Side-chain chemistry of a minibinder against a Brevundimonas Hsp90 ATPase activator homologue

A surface that mixes acidic and basic side chains with aromatic and small nonpolar ones poses a chemical problem: a binder must cover the hydrophobic parts without stripping water from charges it cannot pair. Here that surface belongs to the Activator of Hsp90 ATPase homologue 1/2-like C-terminal domain-containing protein from Brevundimonas.

Target sequence: MTVEVRVEKRFRHPRERVFDAFLDPTRVGEWLFHTPAGVMERTDYDPRLGGAFAIFERRGEDLARHFGRFVEIERPARIVFDFWVDEAPEAPTRVTVTFEPDGAGCVVVLSHDLAPAWAAYADRSAAGWTMILDSLERTI

Starting minibinder, 73 residues: VKLSEPPSPDDPEALRAWYAAGIEHMDELRRRIRASSLSEETKRRLLRQLRQKFYMGGAGAVLEVEAEFEAAQ

Here is the predicted structure of the unmutated complex.
């Protein structure tokens, strides 16, 4: 009983390059969960099967804390991770990212299954993921 | 910077300025809510909404909580 948020973005880069950006802990803080004017305070990021991440961005007086655990990494086609924030540590949601070739570039589809308690935020969550993918494109 | 008027997504400097203004406004609104004479229950509700909306909705979402705060006073 989840609400699916789905975003899609076409990249001019081969999917291997876009995929490998998800595997680079030294650059991930430049785009993943990064917002304009926010300041990354922590980017612990272990992008392997069963690995966890903790990405914290300072937004004025607030610290936005993002947590996850990788469930599947199939290079260069698919990444799946569980994702949660402070308010729901016992109810992770699932994010699936797929990468398909498209000419010299690729199409990335990100699907996030929101818990019922967050259903009212589906449109805003889609906008947030779209901004993240746009930042990824500018980073690579 | 007008928080009600998000800039073009193709203008990263304007987006950064818009988000920075939103953060500053959020911090000021949080201080106003805490200092108000509203009940503790109402303050907790507004502060929770403010965090959730900014987390999910960006700089413009702060204005929605501000309108609710002003209506409650």
């Amino acid at each position: 009983m989840t609400v699916e948020v789905r975003v899609e973005k076409r990249f001019r880069h081969p999917r291997e390059r876009v995929f490998d950006a998800f595997l680079d802990p030294t650059r991930v803080g430049e785009w993943l969960f990064h917002t304009p004017a926010g300041v990354m305070e922590r980017t612990d990021y272990d992008p392997r099967l069963g690995g966890a991440f903790a990405i914290f961005e300072r937004r004025g007086e607030d610290l936005a804390r993002h947590f996850g655990r990788f469930v599947e990494i199939e290079r260069p086609a698919r990444i799946v991770f569980d994702f949660w924030v402070d308010e729901a540590p016992e109810a992770p949601t699932r994010v699936t990212v797929t990468f398909e070739p498209d000419g010299a570039g690729c199409v990335v589809v990100l699907s996030h299954d929101l818990a019922p308690a967050w259903a009212a935020y589906a449109d805003r969550s889609a906008a947030g993921w779209t901004m993240i993918l746009d930042s990824l494109e500018r980073t690579i | 910077v007008k928080l009600s008027e998000p800039p073009s997504p193709d203008d990263p400097e304007a987006l950064r300025a818009w988000y920075a203004a939103g953060i500053e406004h959020m911090d000021e609104l949080r201080r106003r809510i805490r200092a108000s004479s509203l009940s503790e229950e109402t303050k907790r509700r507004l502060l929770r909404q403010l965090r959730q909306k900014f987390y999910m909705g960006g700089a413009g979402a702060v204005l929605e909580v501000e309108a609710e705060f002003e209506a409650a006073q």

All structures and effects on binding are computed predictions, not measurements. Each trial mutates the best design so far, called the parent, and all mutations are in the binder. The first parent is the starting design, which has no reliable placement on the target.

Trial 1. Mutant: arginine 30 to histidine and arginine 34 to tyrosine; predicted classification: affinity-reducing. Two positive charges on helix 1 give way to rings, but neither design docks convincingly, so contacts cannot explain the loss.

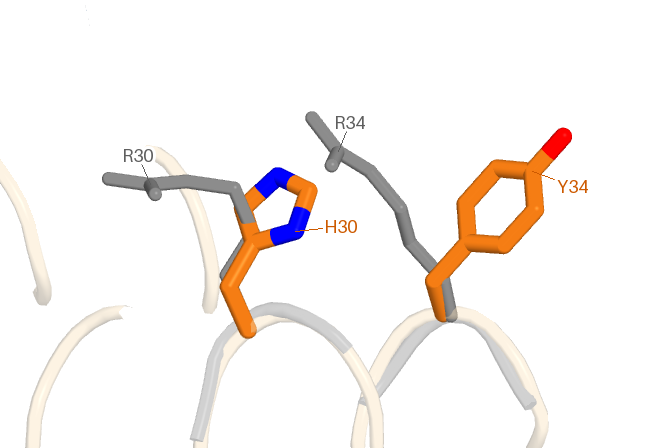
Arginine 30 to histidine and arginine 34 to tyrosine, with the parent overlaid on the new pose; close-ups show old side chains gray, new ones orange and target residues blue, though none is near enough here. The close-ups each come from a single predicted structure, whose polar contacts are dashed; some don't hold up in repeat predictions, and the text doesn't count them.

Trial 2. The variant with leucine 15 to phenylalanine and arginine 51 to glutamate underperforms the parent in predicted binding. It enlarges a hydrophobic side chain on helix 1 and reverses a charge on helix 2, and its placement remains uncertain.

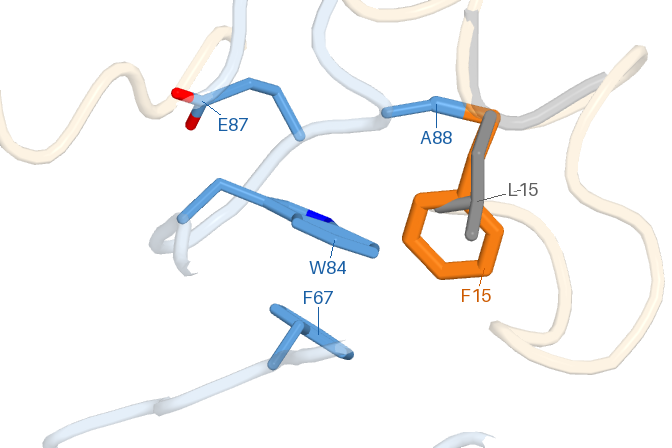
Leucine 15 to phenylalanine near target Phe67, Trp84 and Glu87, with the parent overlaid on the new pose.

Trial 3. Change aspartate 27 to histidine and the binder ends up weaker in the prediction. Helix 1 loses a negative charge, but there is no dependable pose from which to read a cause.

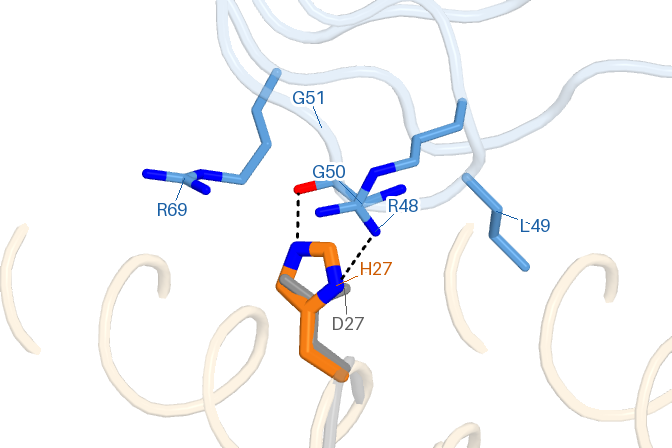
Aspartate 27 to histidine near target Arg48, Leu49 and Arg69, with the parent overlaid on the new pose.

Trial 4. For arginine 30 to histidine with alanine 61 to glycine, binding is expected to be weaker than the parent's. Glycine may loosen helix 3, but its effect cannot be separated from the charge lost on helix 1, and docking stays unresolved.

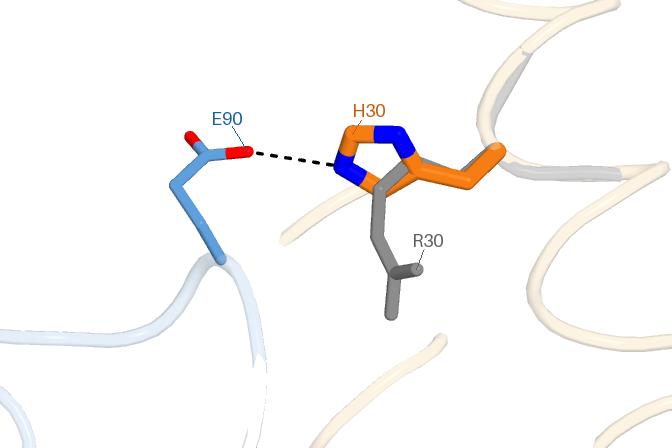
Arginine 30 to histidine near target Glu90, with the parent overlaid on the new pose.

Trial 5. Mutant: isoleucine 23 to proline and aspartate 27 to tyrosine; computed classification: affinity-reducing. Proline lacks a backbone amide hydrogen and could distort helix 1, though no trustworthy contacts are available to support a cause.

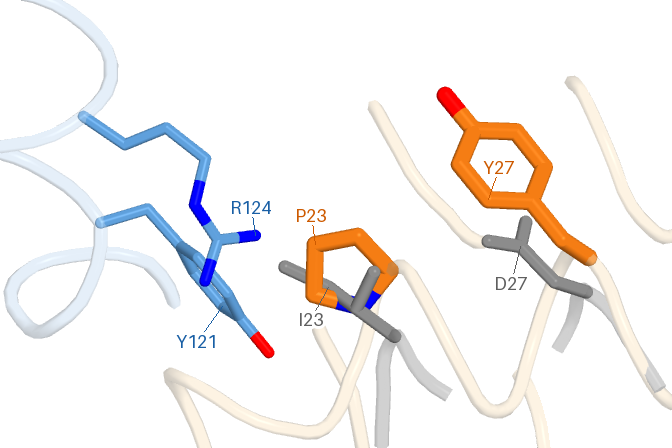
Isoleucine 23 to proline and aspartate 27 to tyrosine near target Tyr121 and Arg124, with the parent overlaid on the new pose.

Trial 6. With leucine 15 to lysine and arginine 51 to tyrosine, modelled binding falls below the parent's. A positive charge effectively moves from helix 2 to helix 1, and the binder still finds no definite site.

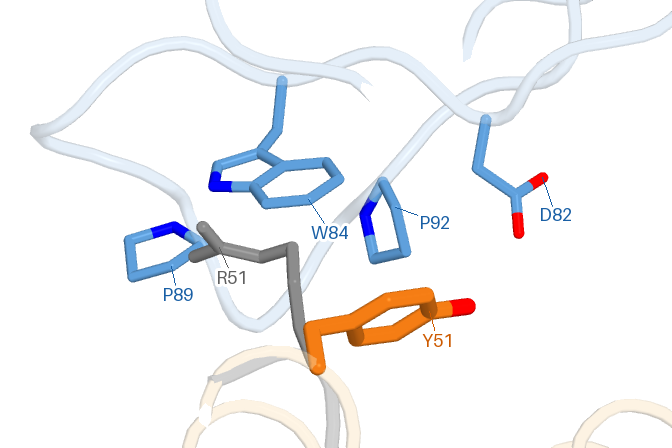
Arginine 51 to tyrosine near target Asp82, Trp84 and Pro89, with the parent overlaid on the new pose.

Trial 7. Change arginine 51 to tyrosine and tyrosine 55 to tryptophan, and the result is a weaker predicted binder. The extra aromatic bulk on helix 2 does not settle the pose, and the starting design remains the parent.

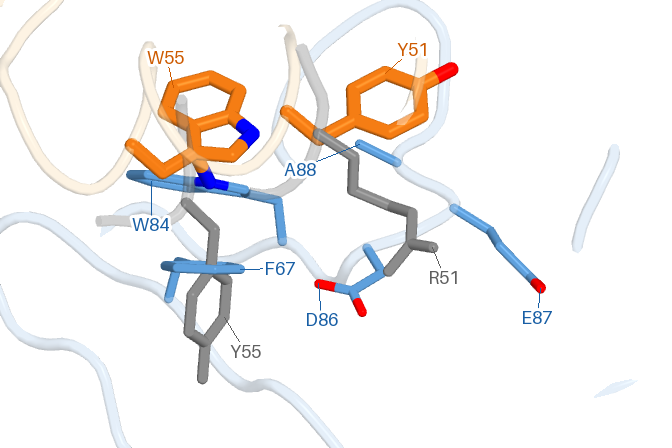
Arginine 51 to tyrosine and tyrosine 55 to tryptophan near target Phe67, Trp84 and Glu87, with the parent overlaid on the new pose.

Trial 8. For phenylalanine 54 to glutamine, binding is expected to be far stronger than the parent's. A defined pose emerges, in which Gln54 on helix 2 makes a backbone hydrogen bond to target Arg59 and rests against target Asp62 and Ala64. A polar amide probably suits this charged neighbourhood better than a bulky hydrophobic ring. This variant becomes the parent.

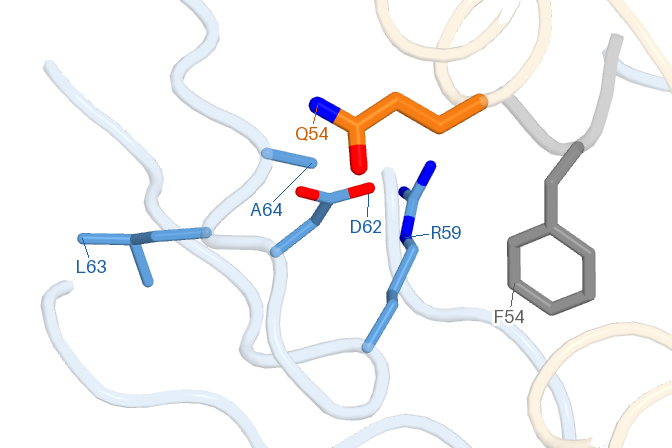
Phenylalanine 54 to glutamine with target Arg59, Asp62, Leu63 and Ala64.

Trial 9. Mutant: glutamine 52 to arginine and glutamate 64 to leucine; predicted classification: strongly affinity-reducing. In the parent, Gln52 on helix 2 lies against target Trp118, and Glu64 on helix 3 forms a salt bridge with target Arg124. The variant no longer docks reliably. Leucine cannot keep that bridge, but either mutation could be responsible.

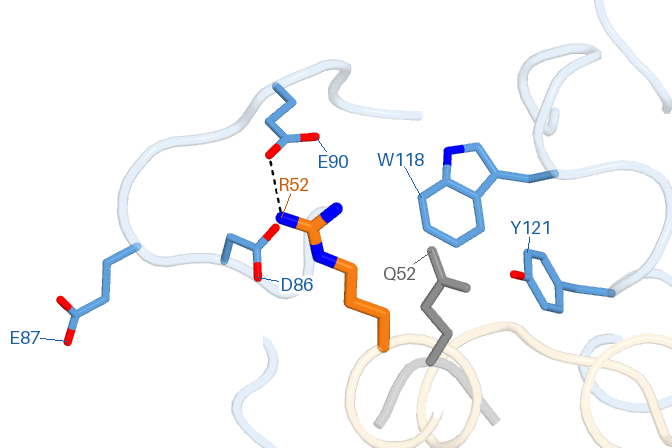
Glutamine 52 to arginine with target Asp86, Glu87, Trp118 and Tyr121.

Trial 10. The arginine 48 to glutamine variant parallels the parent in predicted binding. Arg48 on helix 2 has no consistent partner, and glutamine only grazes target Glu87, suggesting a peripheral position. Binder Lys53 no longer sits near the like-charged target Arg124, without evident benefit. The mutation is not kept.

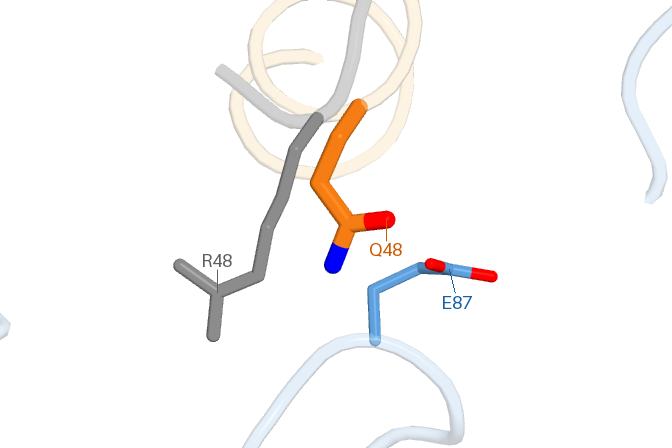
Arginine 48 to glutamine with target Glu87.

Trial 11. Change leucine 15 to valine and methionine 26 to arginine, and the binder is predicted to end up stronger. On helix 1, residue 15 meets target Pro36 both before and after, while Arg26 forms a salt bridge with target Asp62, which methionine only brushes. Elsewhere, binder Met56 gains contact with target Arg124, binder Arg34 loses its bridge to target Glu61, and binder Asp27 nears the like-charged target Asp62. The new bridge is a plausible source of the gain, though this trial does not isolate it. Both mutations are carried forward.

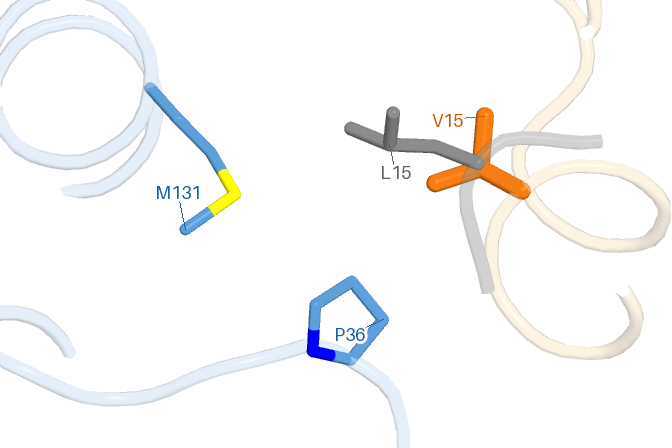
Leucine 15 to valine with target Pro36 and Met131.

Trial 12. For arginine 26 to proline with arginine 30 to glutamate, binding is expected to be far weaker than the parent's. In the parent, Arg26 pairs with target Asp62, and Arg30 with target Glu61 and Asp62. The variant has no dependable pose, plausibly because proline disturbs helix 1 while glutamate repels the acidic loop.

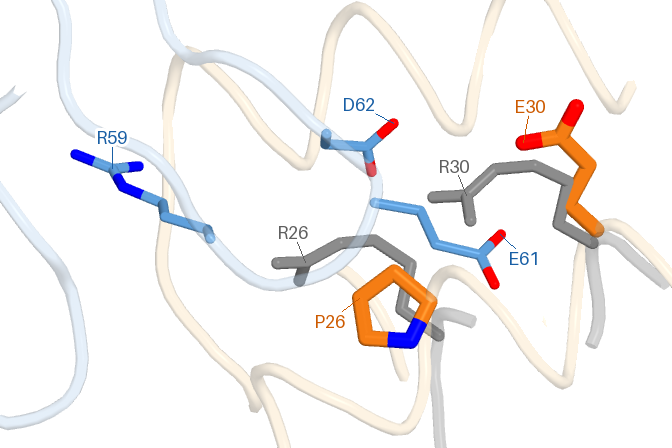
Arginine 26 to proline and arginine 30 to glutamate, overlaid on the parent's pose, with target Arg59, Glu61 and Asp62.

Trial 13. Mutant: arginine 26 to isoleucine; computed classification: strongly affinity-reducing. The salt bridge to target Asp62 dwindles to a glancing contact, the binder shifts, and its Tyr55 loses contact with target His66. This single mutation suggests that the charge pair helps hold the wider interface in register.

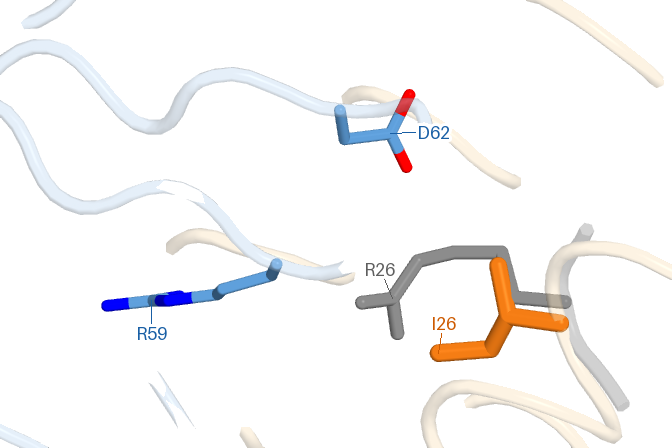
Arginine 26 to isoleucine with target Arg59 and Asp62.

Trial 14. The variant with glutamine 54 to methionine and tyrosine 55 to alanine greatly underperforms the parent in modelled binding. The parent's Tyr55, on helix 2, nestles against target Ala64, His66 and Val85, and hydrogen-bonds to target Asp86 and the backbone of target Arg65. Neither replacement holds a steady contact, so Gln54's interactions also vanish. Helix 1 loses packing against target Thr35 and Ala37 as well, and new contacts with target Asp62 and Tyr121 apparently fail to compensate.

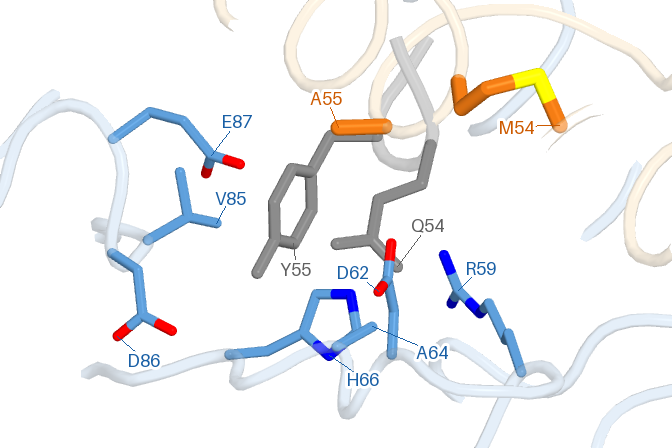
Glutamine 54 to methionine and tyrosine 55 to alanine with target Arg59, Asp62, Ala64, His66 and Val85.

Trial 15. Change tyrosine 19 to serine and arginine 30 to tyrosine, and the predicted binder is much weaker. The parent's Tyr19, on helix 1, covers target Thr35, Pro36 and Met131, whereas the variant cannot be placed with confidence. Serine is probably too small for that surface, and tyrosine cannot replace Arg30's salt bridges; their separate costs are unknown.

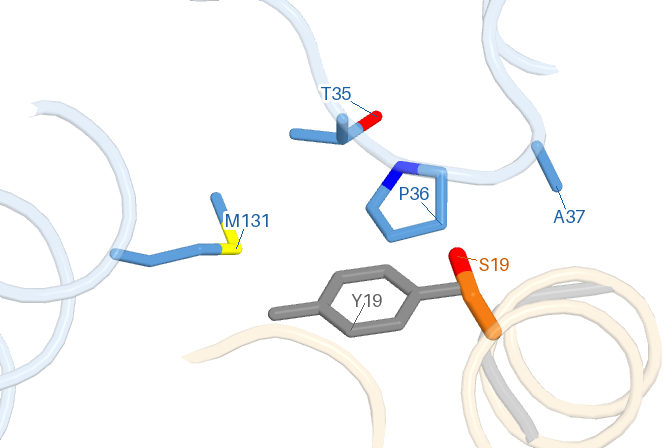
Tyrosine 19 to serine, overlaid on the parent's pose, with target Thr35, Pro36, Ala37 and Met131.

Trial 16. For tyrosine 55 to lysine with methionine 56 to glycine, binding is expected to be far weaker than the parent's. Met56, in the loop after helix 2, lies against target Trp118, Tyr121 and Arg124 in the parent. Docking becomes uncertain, perhaps because removing this side chain and the neighbouring ring takes away too much nonpolar packing.

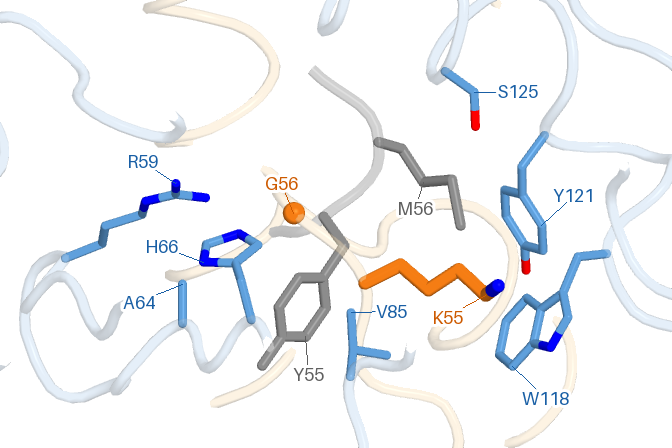
Tyrosine 55 to lysine and methionine 56 to glycine with target His66, Val85, Trp118 and Tyr121.

Trial 17. Mutant: isoleucine 23 to tyrosine and lysine 53 to leucine; predicted classification: affinity-enhancing. Tyr23 on helix 1 keeps the contacts with target Ala37 and Arg59 and adds a hydrogen bond to target Thr35. Leu53 on helix 2 still meets target Tyr121 but brings no positive charge near target Arg124. Binder Gln52 also gains hydrogen bonds to target Tyr121 and the backbone of target Ala117, while binder Gln54 loses contact with target Ala64. Added hydrogen bonding and relieved repulsion may both contribute, and both mutations are kept.

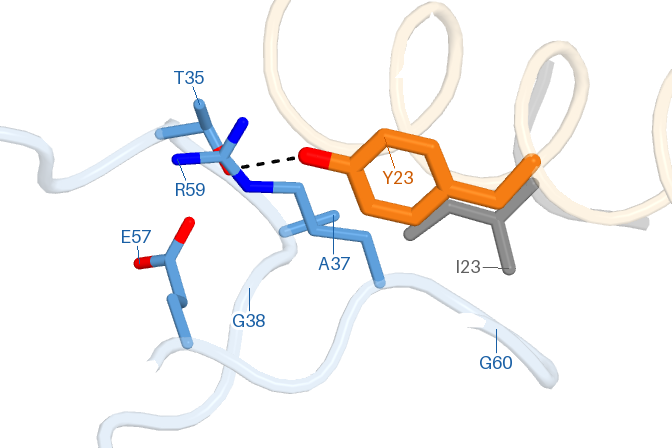
Isoleucine 23 to tyrosine with target Thr35, Ala37 and Arg59.

Trial 18. The variant with glutamine 52 to phenylalanine and tyrosine 55 to valine underperforms the parent in predicted binding. Phe52 still touches target Trp118 and Tyr121, and Val55 still touches target Ala64, His66 and Val85, but both positions lose their hydrogen bonds. Binder Met56 also trades its former partners for target Trp129. Nonpolar contact alone seems a poorer match here, and the parent is retained.

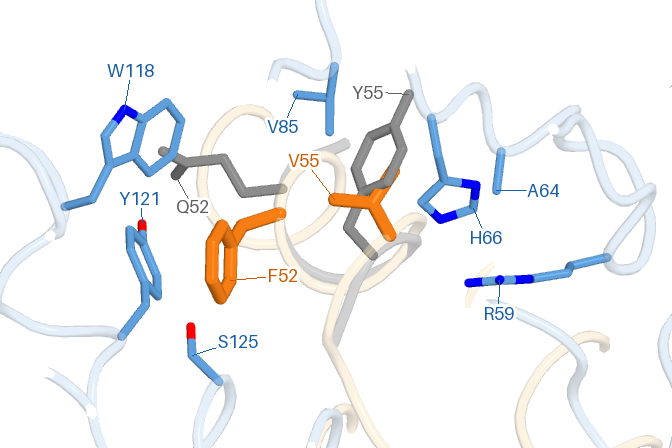
Glutamine 52 to phenylalanine and tyrosine 55 to valine with target Ala64, His66, Val85, Trp118 and Tyr121.

The best design overall comes from trial 17 and is predicted to bind far better than the start, with a confidently modelled interface. It carries leucine 15 to valine, isoleucine 23 to tyrosine, methionine 26 to arginine, lysine 53 to leucine and phenylalanine 54 to glutamine.

Final sequence: VKLSEPPSPDDPEAVRAWYAAGYEHRDELRRRIRASSLSEETKRRLLRQLRQLQYMGGAGAVLEVEAEFEAAQ

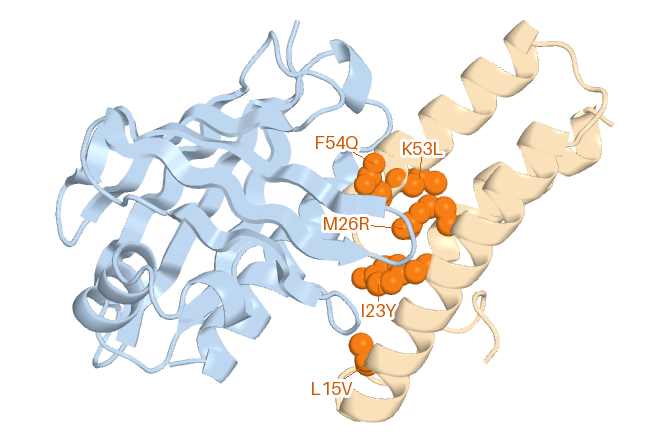
The final complex, with the target pale blue, the binder pale orange and side chains that differ from the start as orange spheres.

On helix 1, the predictions favor arginines at binder positions 26 and 30, facing target Glu61 and Asp62, with the more direct evidence at 26. They also favor tyrosines at 19 and 23 against the target loop from Thr35 to Ala37.

On helix 2 and beyond, they favor glutamine at 54, a tyrosine at 55 that both packs and hydrogen-bonds, and an amide at 52. Uncharged Leu53 and Met56 cover target Tyr121, while binder Glu64 pairs with target Arg124. Apart from positions 26 and 54, these preferences rest on paired mutations and modelled contacts. The predictions disfavor hydrophobic residues at 26 or 54, loss of the rings at 19 or 55, and proline within helix 1.